The target is L-threonylcarbamoyladenylate synthase from unclassified Bdellovibrionales.

Target sequence: MSYENIYIYPTDTVWGIGASIYLKEAQVQIAQIKKTSADKPLSIIFYDLDEVMTSFDLPEFMDKVWLQKFFSLETTLAVDINRAKIQIPPWINHGGPMVAFRCVSNNALKLIMAKVKAPITTTSLNHTASPPLIIKKEAFAFYLKYCKSAQFVEDDQQTLSGHSSTFVKFNDLEKFSIIRKGAISERVERYLGL

Starting nanobody, numbered sequentially: QVQLVETGGGLVQPGGSLRLSCAASGFDIENRAIGWARQVPGKGLEWVSYIDFLGRLYYQDSVKGRFTISRDNAKSTVYLQMNSLKPEDTAVYYCATSEGDPDDDPEIESWGQGTQVTVSS

Modelled complex:
């Protein structure tokens, strides 16, 4: 079985693994690589803030400047699925009412998006319950051992913090809440007026 | 302080139905995984059903198609409709919640006093 549609890439937090949101089999393969359930909701990652803004119906205050600052704070944002202006396949949210996404502007994701031409799923590069991978040498060793037919995409300019993102929910009443506190969640709280 | 108060348990014949209710306070039930757990010998409490951090519903395989979880956010209340009950469903049922990682399966972190469900001829 080939993993040719699966990408491994660095982010601002940890090494990630993902594939086009439109490829159901690739999401199943990622779950197999991670030794986790294929039924888990998946987060989406974007390279370009303009694509975030065209993909979701966001309030006017969430303009490009606001979003650039927000995502610079190592964040994931979840919104009501009715805000999606793109079709979110059922294997992404598994019947849930919300969709989660990140935006990380680095050269690896730029190259991936140019080839895939679709948003991709994102999750940590690890077996479930094991620590996520931060160091390129270890990510490459994992790739060679468990998924060597996948696309390993480097970006030596991307610094990885090694911390989980702050997971932020923006509900249907337009209120923010913090679901998971990342390493710099206090800065996120201040930015959101929480 | 998280408070979870279960009601609706009782004695019922096989094939019968019960509806459990959980009154939750001290947190916003939309922002945590919340649901129902029961005691499994040797393993502690295990989820029977929950609503996750983003509103997705989970059901243990043994109850799929028979049990339905729901919530009323305005009343801060979570319900479990239990249909087609079997003797194997006999247990103390706990309303339970998790603050854990939304990217991982929720771990049971807080629970109420429980309500007894007995399915017997």
């Amino acid at each position: 079985m080939s993993y040719e549609n699966i990408y491994i890439y660095p982010t601002d937090t940890v090494w990630g693994i993902g594939a086009s949101i439109y490829l159901k089999e690739a999401q199943v393969q990622i779950a197999q690589i991670k030794k986790t359930s294929a039924d888990k909701p998946l987060s989406i990652i974007f390279y370009d803030l303009d694509e975030v803004m065209t993909s979701f119906d966001l309030p006017e205050f969430m303009d490009k400047v606001w979003l650039q600052k927000f995502f610079s704070l190592e964040t994931t944002l979840a919104v009501d699925i009715n805000r999606a202006k793109i079709q979110i396949p059922p294997w992404i949210n598994h019947g849930g009412p919300m969709v989660a996404f990140r935006c990380v502007s680095n050269n690896a994701l730029k190259l991936i998006m140019a080839k895939v031409k679709a948003p991709i799923t994102t999750t940590s590069l690890n077996h479930t319950a094991s620590p996520p991978l931060i160091i390129k040498k270890e990510a490459f060793a994992f790739y060679l051992k468990y998924c060597k037919s996948a696309q390993f995409v480097e970006d030596d300019q991307q610094t990885l913090s090694g911390h989980s993102s702050t997971f932020v929910k923006f509900n249907d009443l337009e209120k923010f809440s913090i679901i998971r506190k990342g390493a710099i969640s206090e800065r996120v709280e201040r930015y959101l007026g929480l | 302080q998280v408070q979870l108060v279960e009601t609706g348990g009782g004695l019922v014949q096989p094939g019968g139905s019960l509806r459990l209710s959980c009154a939750a306070s001290g947190f916003d039930i939309e922002n945590r995984a919340i649901g129902w757990a029961r005691q499994v010998p040797g393993k502690g409490l295990e989820w029977v059903s929950y609503i996750d951090f983003l509103g997705r519903l989970y059901y243990q395989d043994s109850v799929k198609g028979r049990f339905t979880i729901s919530r009323d956010n305005a009343k801060s209340t979570v319900y479990l409709q239990m249909n087609s009950l079997k003797p194997e469903d006999t247990a103390v049922y706990y309303c339970a919640t998790s603050e854990g990682d939304p990217d991982d399966d929720p771990e049971i972190e807080s629970w109420g006093q429980g309500t007894q469900v007995t399915v017997s001829s």

All structures and changes in binding described here are predicted, not measured.

The first trial is F53Y in CDR2, where the phenylalanine rests against target I179 and hydrogen-bonds through its backbone to target K169. Predicted affinity is essentially unchanged. Tyrosine keeps both contacts and its hydroxyl finds no partner, so the starting design remains the running best.

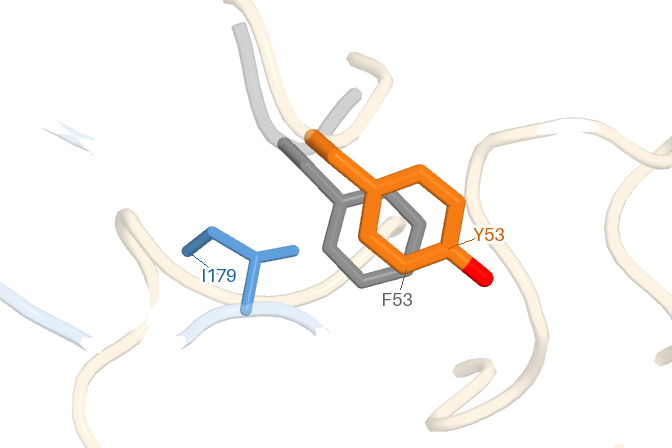
F53Y beside target I179, with the old side chain gray, the new one orange and the target blue. Each close-up shows one of several predicted models, with close polar atoms joined by dashes; some don't hold up in repeat predictions, and the text doesn't count them.

G55P/D104M replaces a CDR2 glycine that grazes target P97 and a CDR3 aspartate salt-bridged to target K40. The calculation strongly disfavors the pair and yields no reliable complex. Methionine cannot form the salt bridge, and proline may distort CDR2.

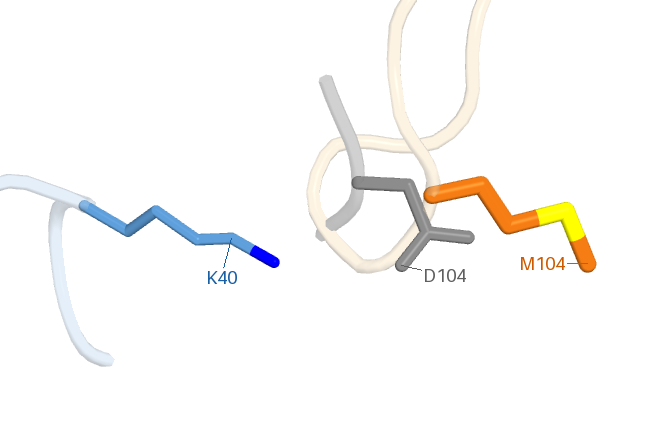
D104M near target K40, overlaid on the earlier design's pose.

In D52I/D101K/D104R, D52 lies at the edge of target P41, while D101 and D104 pair with target R180 and K40. Predicted affinity decreases sharply, with no dependable binding mode. Placing positive charges opposite two positive target residues is a likely cause.

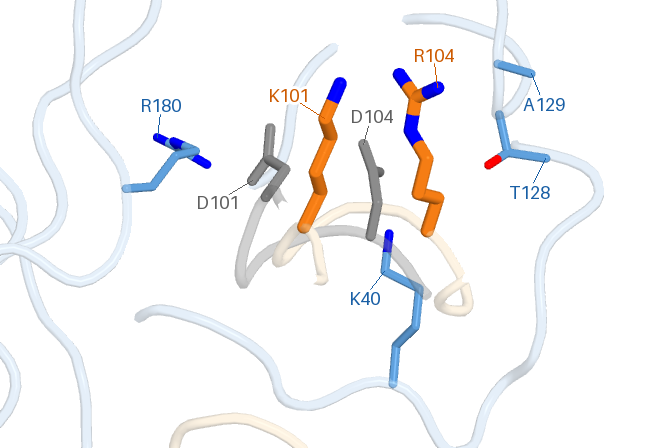
D104R and D101K with target K40, T128, A129 and R180.

F53L/G100S/D105Q changes the ring lying on target I179, a glycine that skims I179 and an aspartate that brushes target K40. This is expected to be a much weaker binder. Its placement is uncertain, so the loss of a ring or a negative charge is only a possible explanation.

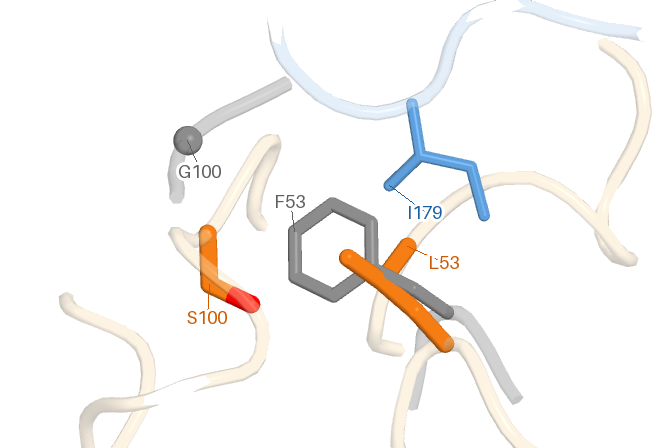
F53L and G100S near target I179.

F53Y/Y58W/E107K revisits the ring on target I179 and alters two positions with no consistent target contact. The modelled interaction gets stronger, and this becomes the running best. Y53 behaves like phenylalanine, and neither W58 nor K107 engages the target steadily, so contacts do not explain the gain. Since F53Y alone is neutral, the other mutations probably contribute.

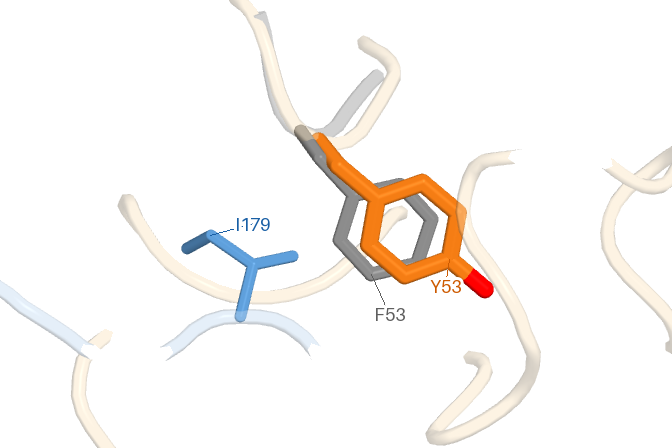
F53Y next to target I179.

D52P/G55I/D101Y replaces two residues loosely adjoining target P41 and P97, plus an aspartate paired with target R180. It is expected to reduce affinity greatly, and no convincing complex emerges. The proline and the loss of glycine may reshape CDR2, while tyrosine removes a charge from CDR3.

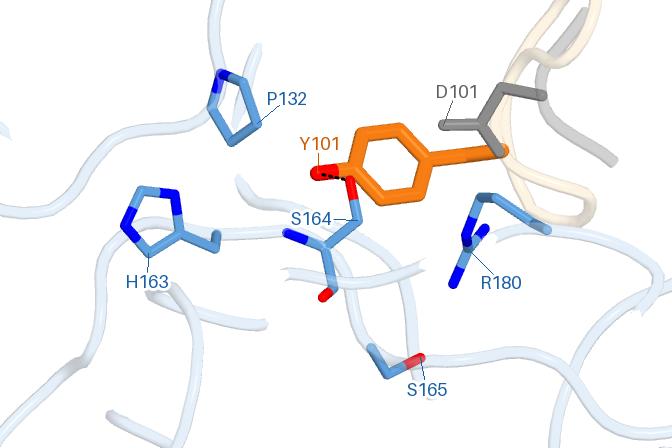
D101Y among target P132, H163, S164, S165 and R180.

In E30Y/R56H/W58K, the backbone of CDR1 residue E30 bonds to target K169, R56 lies against target P41, H94 and G96, and W58 has no regular partner. The combination is heavily disfavored by the calculation. Y30 adds contact with target K169 and N171, and K58 bonds to the target D39 backbone. However, H56 no longer reaches G96 and binder L54 loses target A78, suggesting that CDR2 sits less snugly.

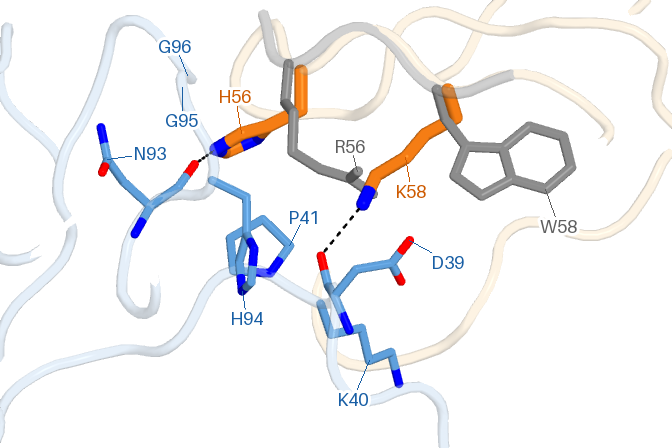
R56H and W58K with target D39, P41, H94 and G96.

A33V/R56Y changes an alanine without steady contacts and the arginine on target P41, H94 and G96. Predicted affinity increases, making this the running best. Y56 keeps P41 and H94 and hydrogen-bonds to the target D39 backbone. Binder N31 and L54 gain contact with target K169, while binder R71 moves away from that like charge. The tyrosine plausibly fits this patch better, though V33, still without a partner, could help indirectly.

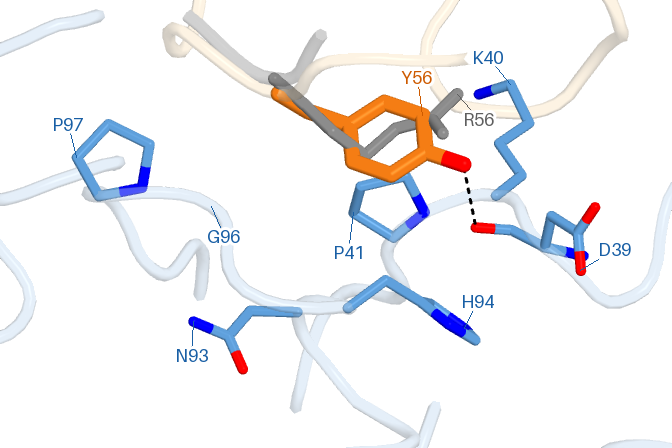
R56Y with target D39, P41, H94 and G96.

Y56L/W58Q/D103R replaces that tyrosine, a tryptophan skirting target S37 and D39, and an aspartate that bonds to target T123 and pairs with target R180. The modelled interaction gets far weaker. L56 loses the bond to the D39 backbone, Q58 only grazes D39, and R103 brings positive charge close to R180. That repulsion is a likely contributor.

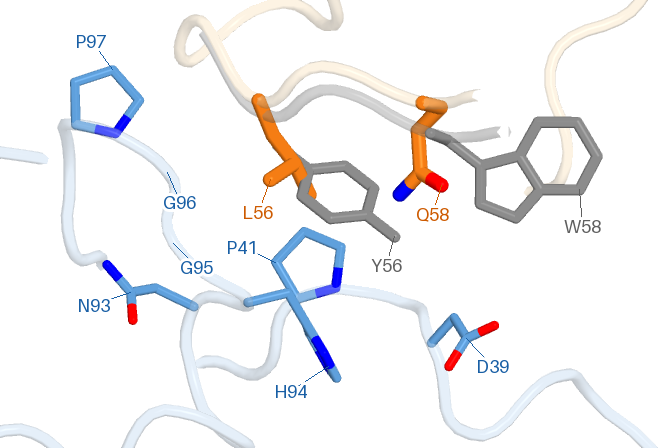
Y56L and W58Q near target D39, P41 and H94.

D52T/Y53F/Y56S alters the aspartate bordering target P41, the ring on target I179 and the ring on target P41 and H94. A large decrease in affinity is predicted. F53 preserves its contacts, but T52 has no steady partner and S56 makes only glancing contact. Serine is probably too small to cover this patch or reach the target D39 backbone.

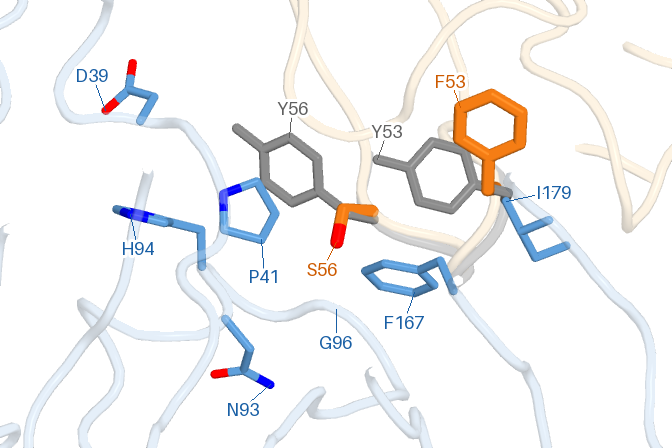
Y56S and Y53F with target D39, P41, H94, F167 and I179.

Y53F/P102Q/D104E changes the ring on target I179, a proline resting on target F167 and R180, and an aspartate. The last two both make backbone bonds to target K40. The result is expected to be a weaker binder. Q102 bonds to target S43 but gives up R180 and K40, while E104 adds bonds to target N126, T128 and A129. The extra hydrogen bonds may not compensate for losing proline's fit and rigidity.

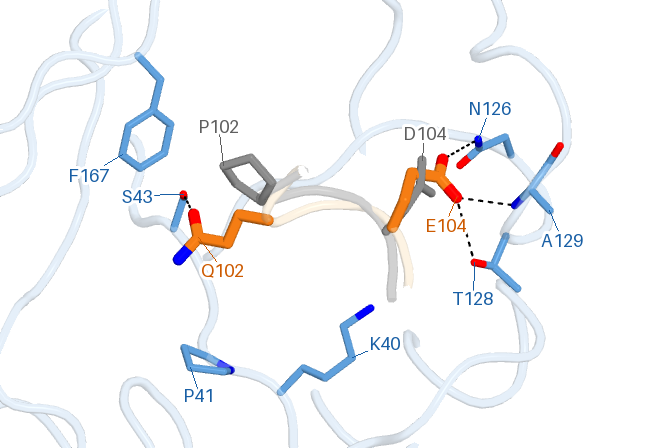
P102Q and D104E with target K40, S43, N126, T128, A129 and F167.

In E30Y/N31D, both original residues bond to target K169, and N31 also touches target S177 and I179. The calculation disfavors this by a wide margin. Y30 leans on target K169 and N171 and D31 forms a salt bridge with K169, but binder D103 and D105 lose target T123 and T36. The local contacts do not explain the result, though CDR3 may shift.

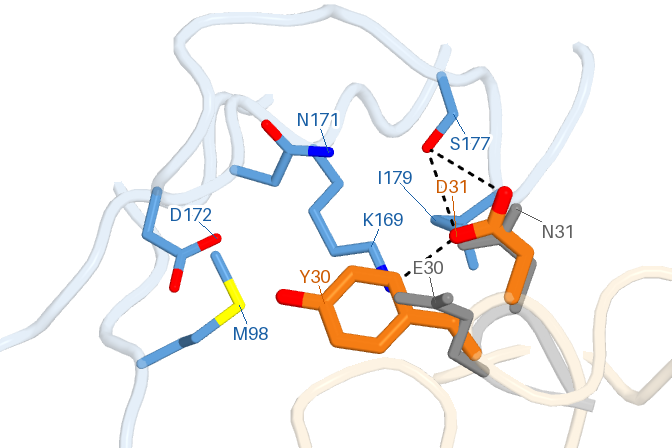
N31D and E30Y with target K169, N171, S177 and I179.

G100P replaces a CDR3 glycine that has no steady contact in the running best. It is expected to enhance affinity and is carried forward. P100 settles against target I179, and binder W58, D103 and D104 gain contacts with target D39, S124 and T128, respectively. Binder N31 loses its bond to target S177, and binder D101 its salt bridge to target R180. Proline probably helps by adding nonpolar contact and stiffening the loop.

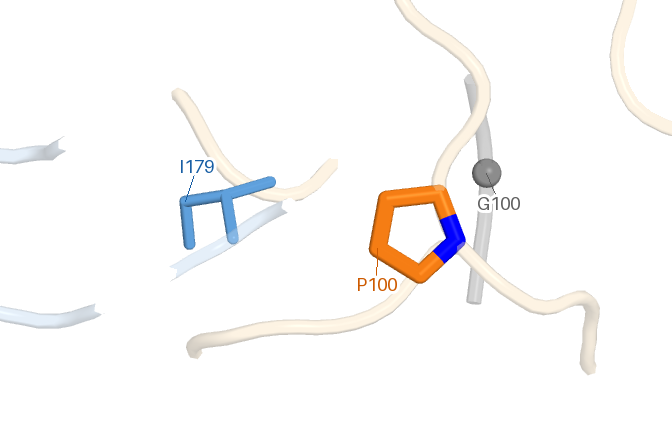
G100P beside target I179.

Y53L removes the ring on target I179, at the position whose backbone bonds to target K169. Predicted affinity falls steeply. Leucine keeps both contacts, but binder E30 and N31 lose their bonds to K169 and N31 leaves I179. New salt bridges elsewhere do not make up for this. An aromatic ring here may hold CDR1 against the target.

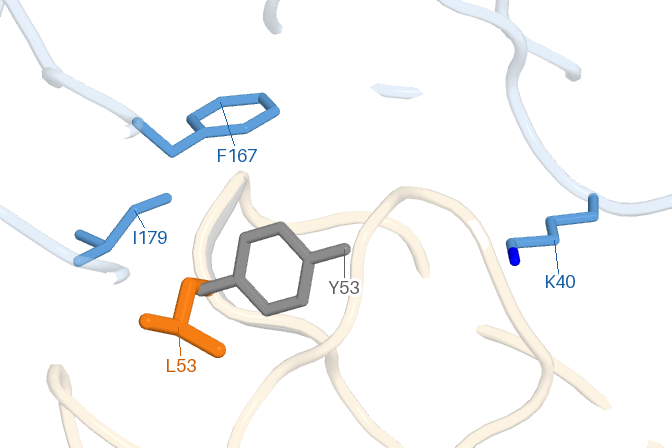
Y53L with target K40, F167 and I179.

L54I/G55L changes a leucine nestled among target A78, M98, F167 and K169, and the glycine bordering target P97. The modelled interaction gets weaker. L55 now rests on P97, but I54 keeps only M98 and F167. Isoleucine's branching may fit the pocket less well, or the turn may need glycine.

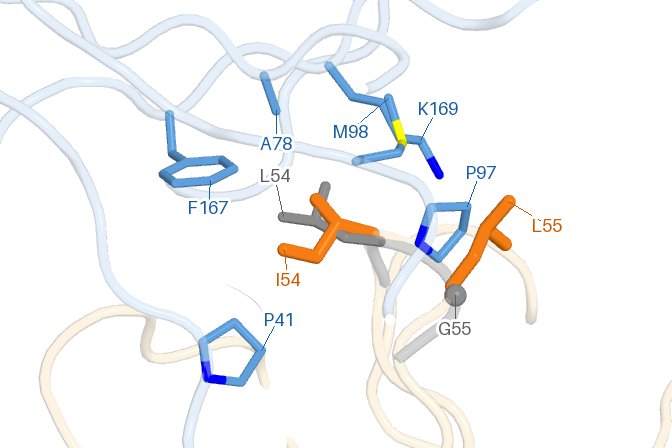
L54I and G55L with target A78, P97, M98, F167 and K169.

Y56K replaces the tyrosine that covers target P41 and H94 and bonds to the target D39 backbone. It is expected to reduce affinity. Lysine retains these contacts and adds target G96, so the contact pattern does not explain the loss. A flexible, charged chain may suit this surface less than a broad, rigid ring.

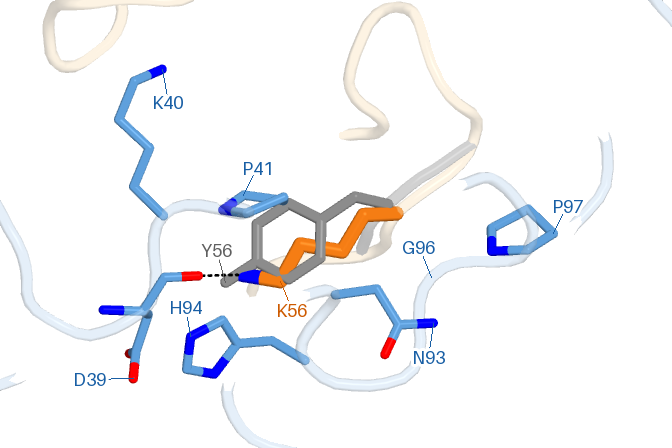
Y56K with target D39, P41, H94 and G96.

The best design overall is A33V/F53Y/R56Y/Y58W/G100P/E107K. It has a confidently modelled interface and is expected to be a much stronger binder than the start.

Final sequence: QVQLVETGGGLVQPGGSLRLSCAASGFDIENRVIGWARQVPGKGLEWVSYIDYLGYLWYQDSVKGRFTISRDNAKSTVYLQMNSLKPEDTAVYYCATSEPDPDDDPKIESWGQGTQVTVSS

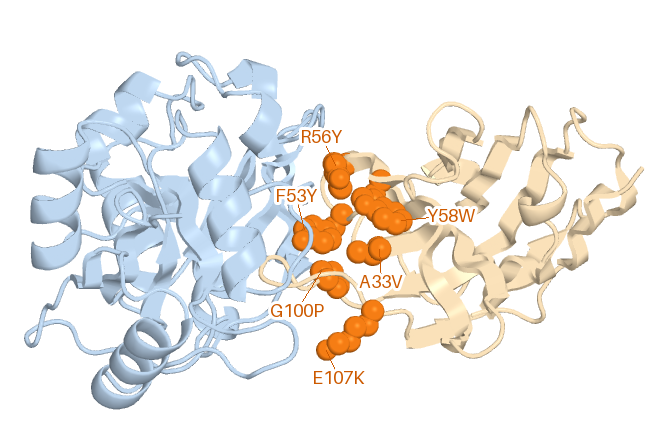
The final complex, with the target pale blue, the binder pale orange and the mutated side chains as orange spheres.

Against this target, the predictions favor nonpolar contact around target M98, F167 and I179: an aromatic ring at binder position 53, leucine at 54, and prolines at 100 and 102. Tyrosine is the best residue tried at binder position 56, covering target P41 and H94 while bonding to the D39 backbone. Binder E30 and N31 hold target K169, and W58 ends up bonded to target D39. The CDR3 aspartates supply polar contacts, with D103 pairing with target R180 and D101, D104 and D105 engaging target K40, T128 and S37, respectively.

The clearest things to avoid are leucine at binder position 53 and lysine at 56, each disfavored on its own. Positive charges at 101, 103 or 104, tyrosine at 30 and replacements for G55 also fare poorly in the calculation, though only in combination with other mutations. Added hydrogen bonds or salt bridges do not reliably raise predicted affinity when existing contacts are lost.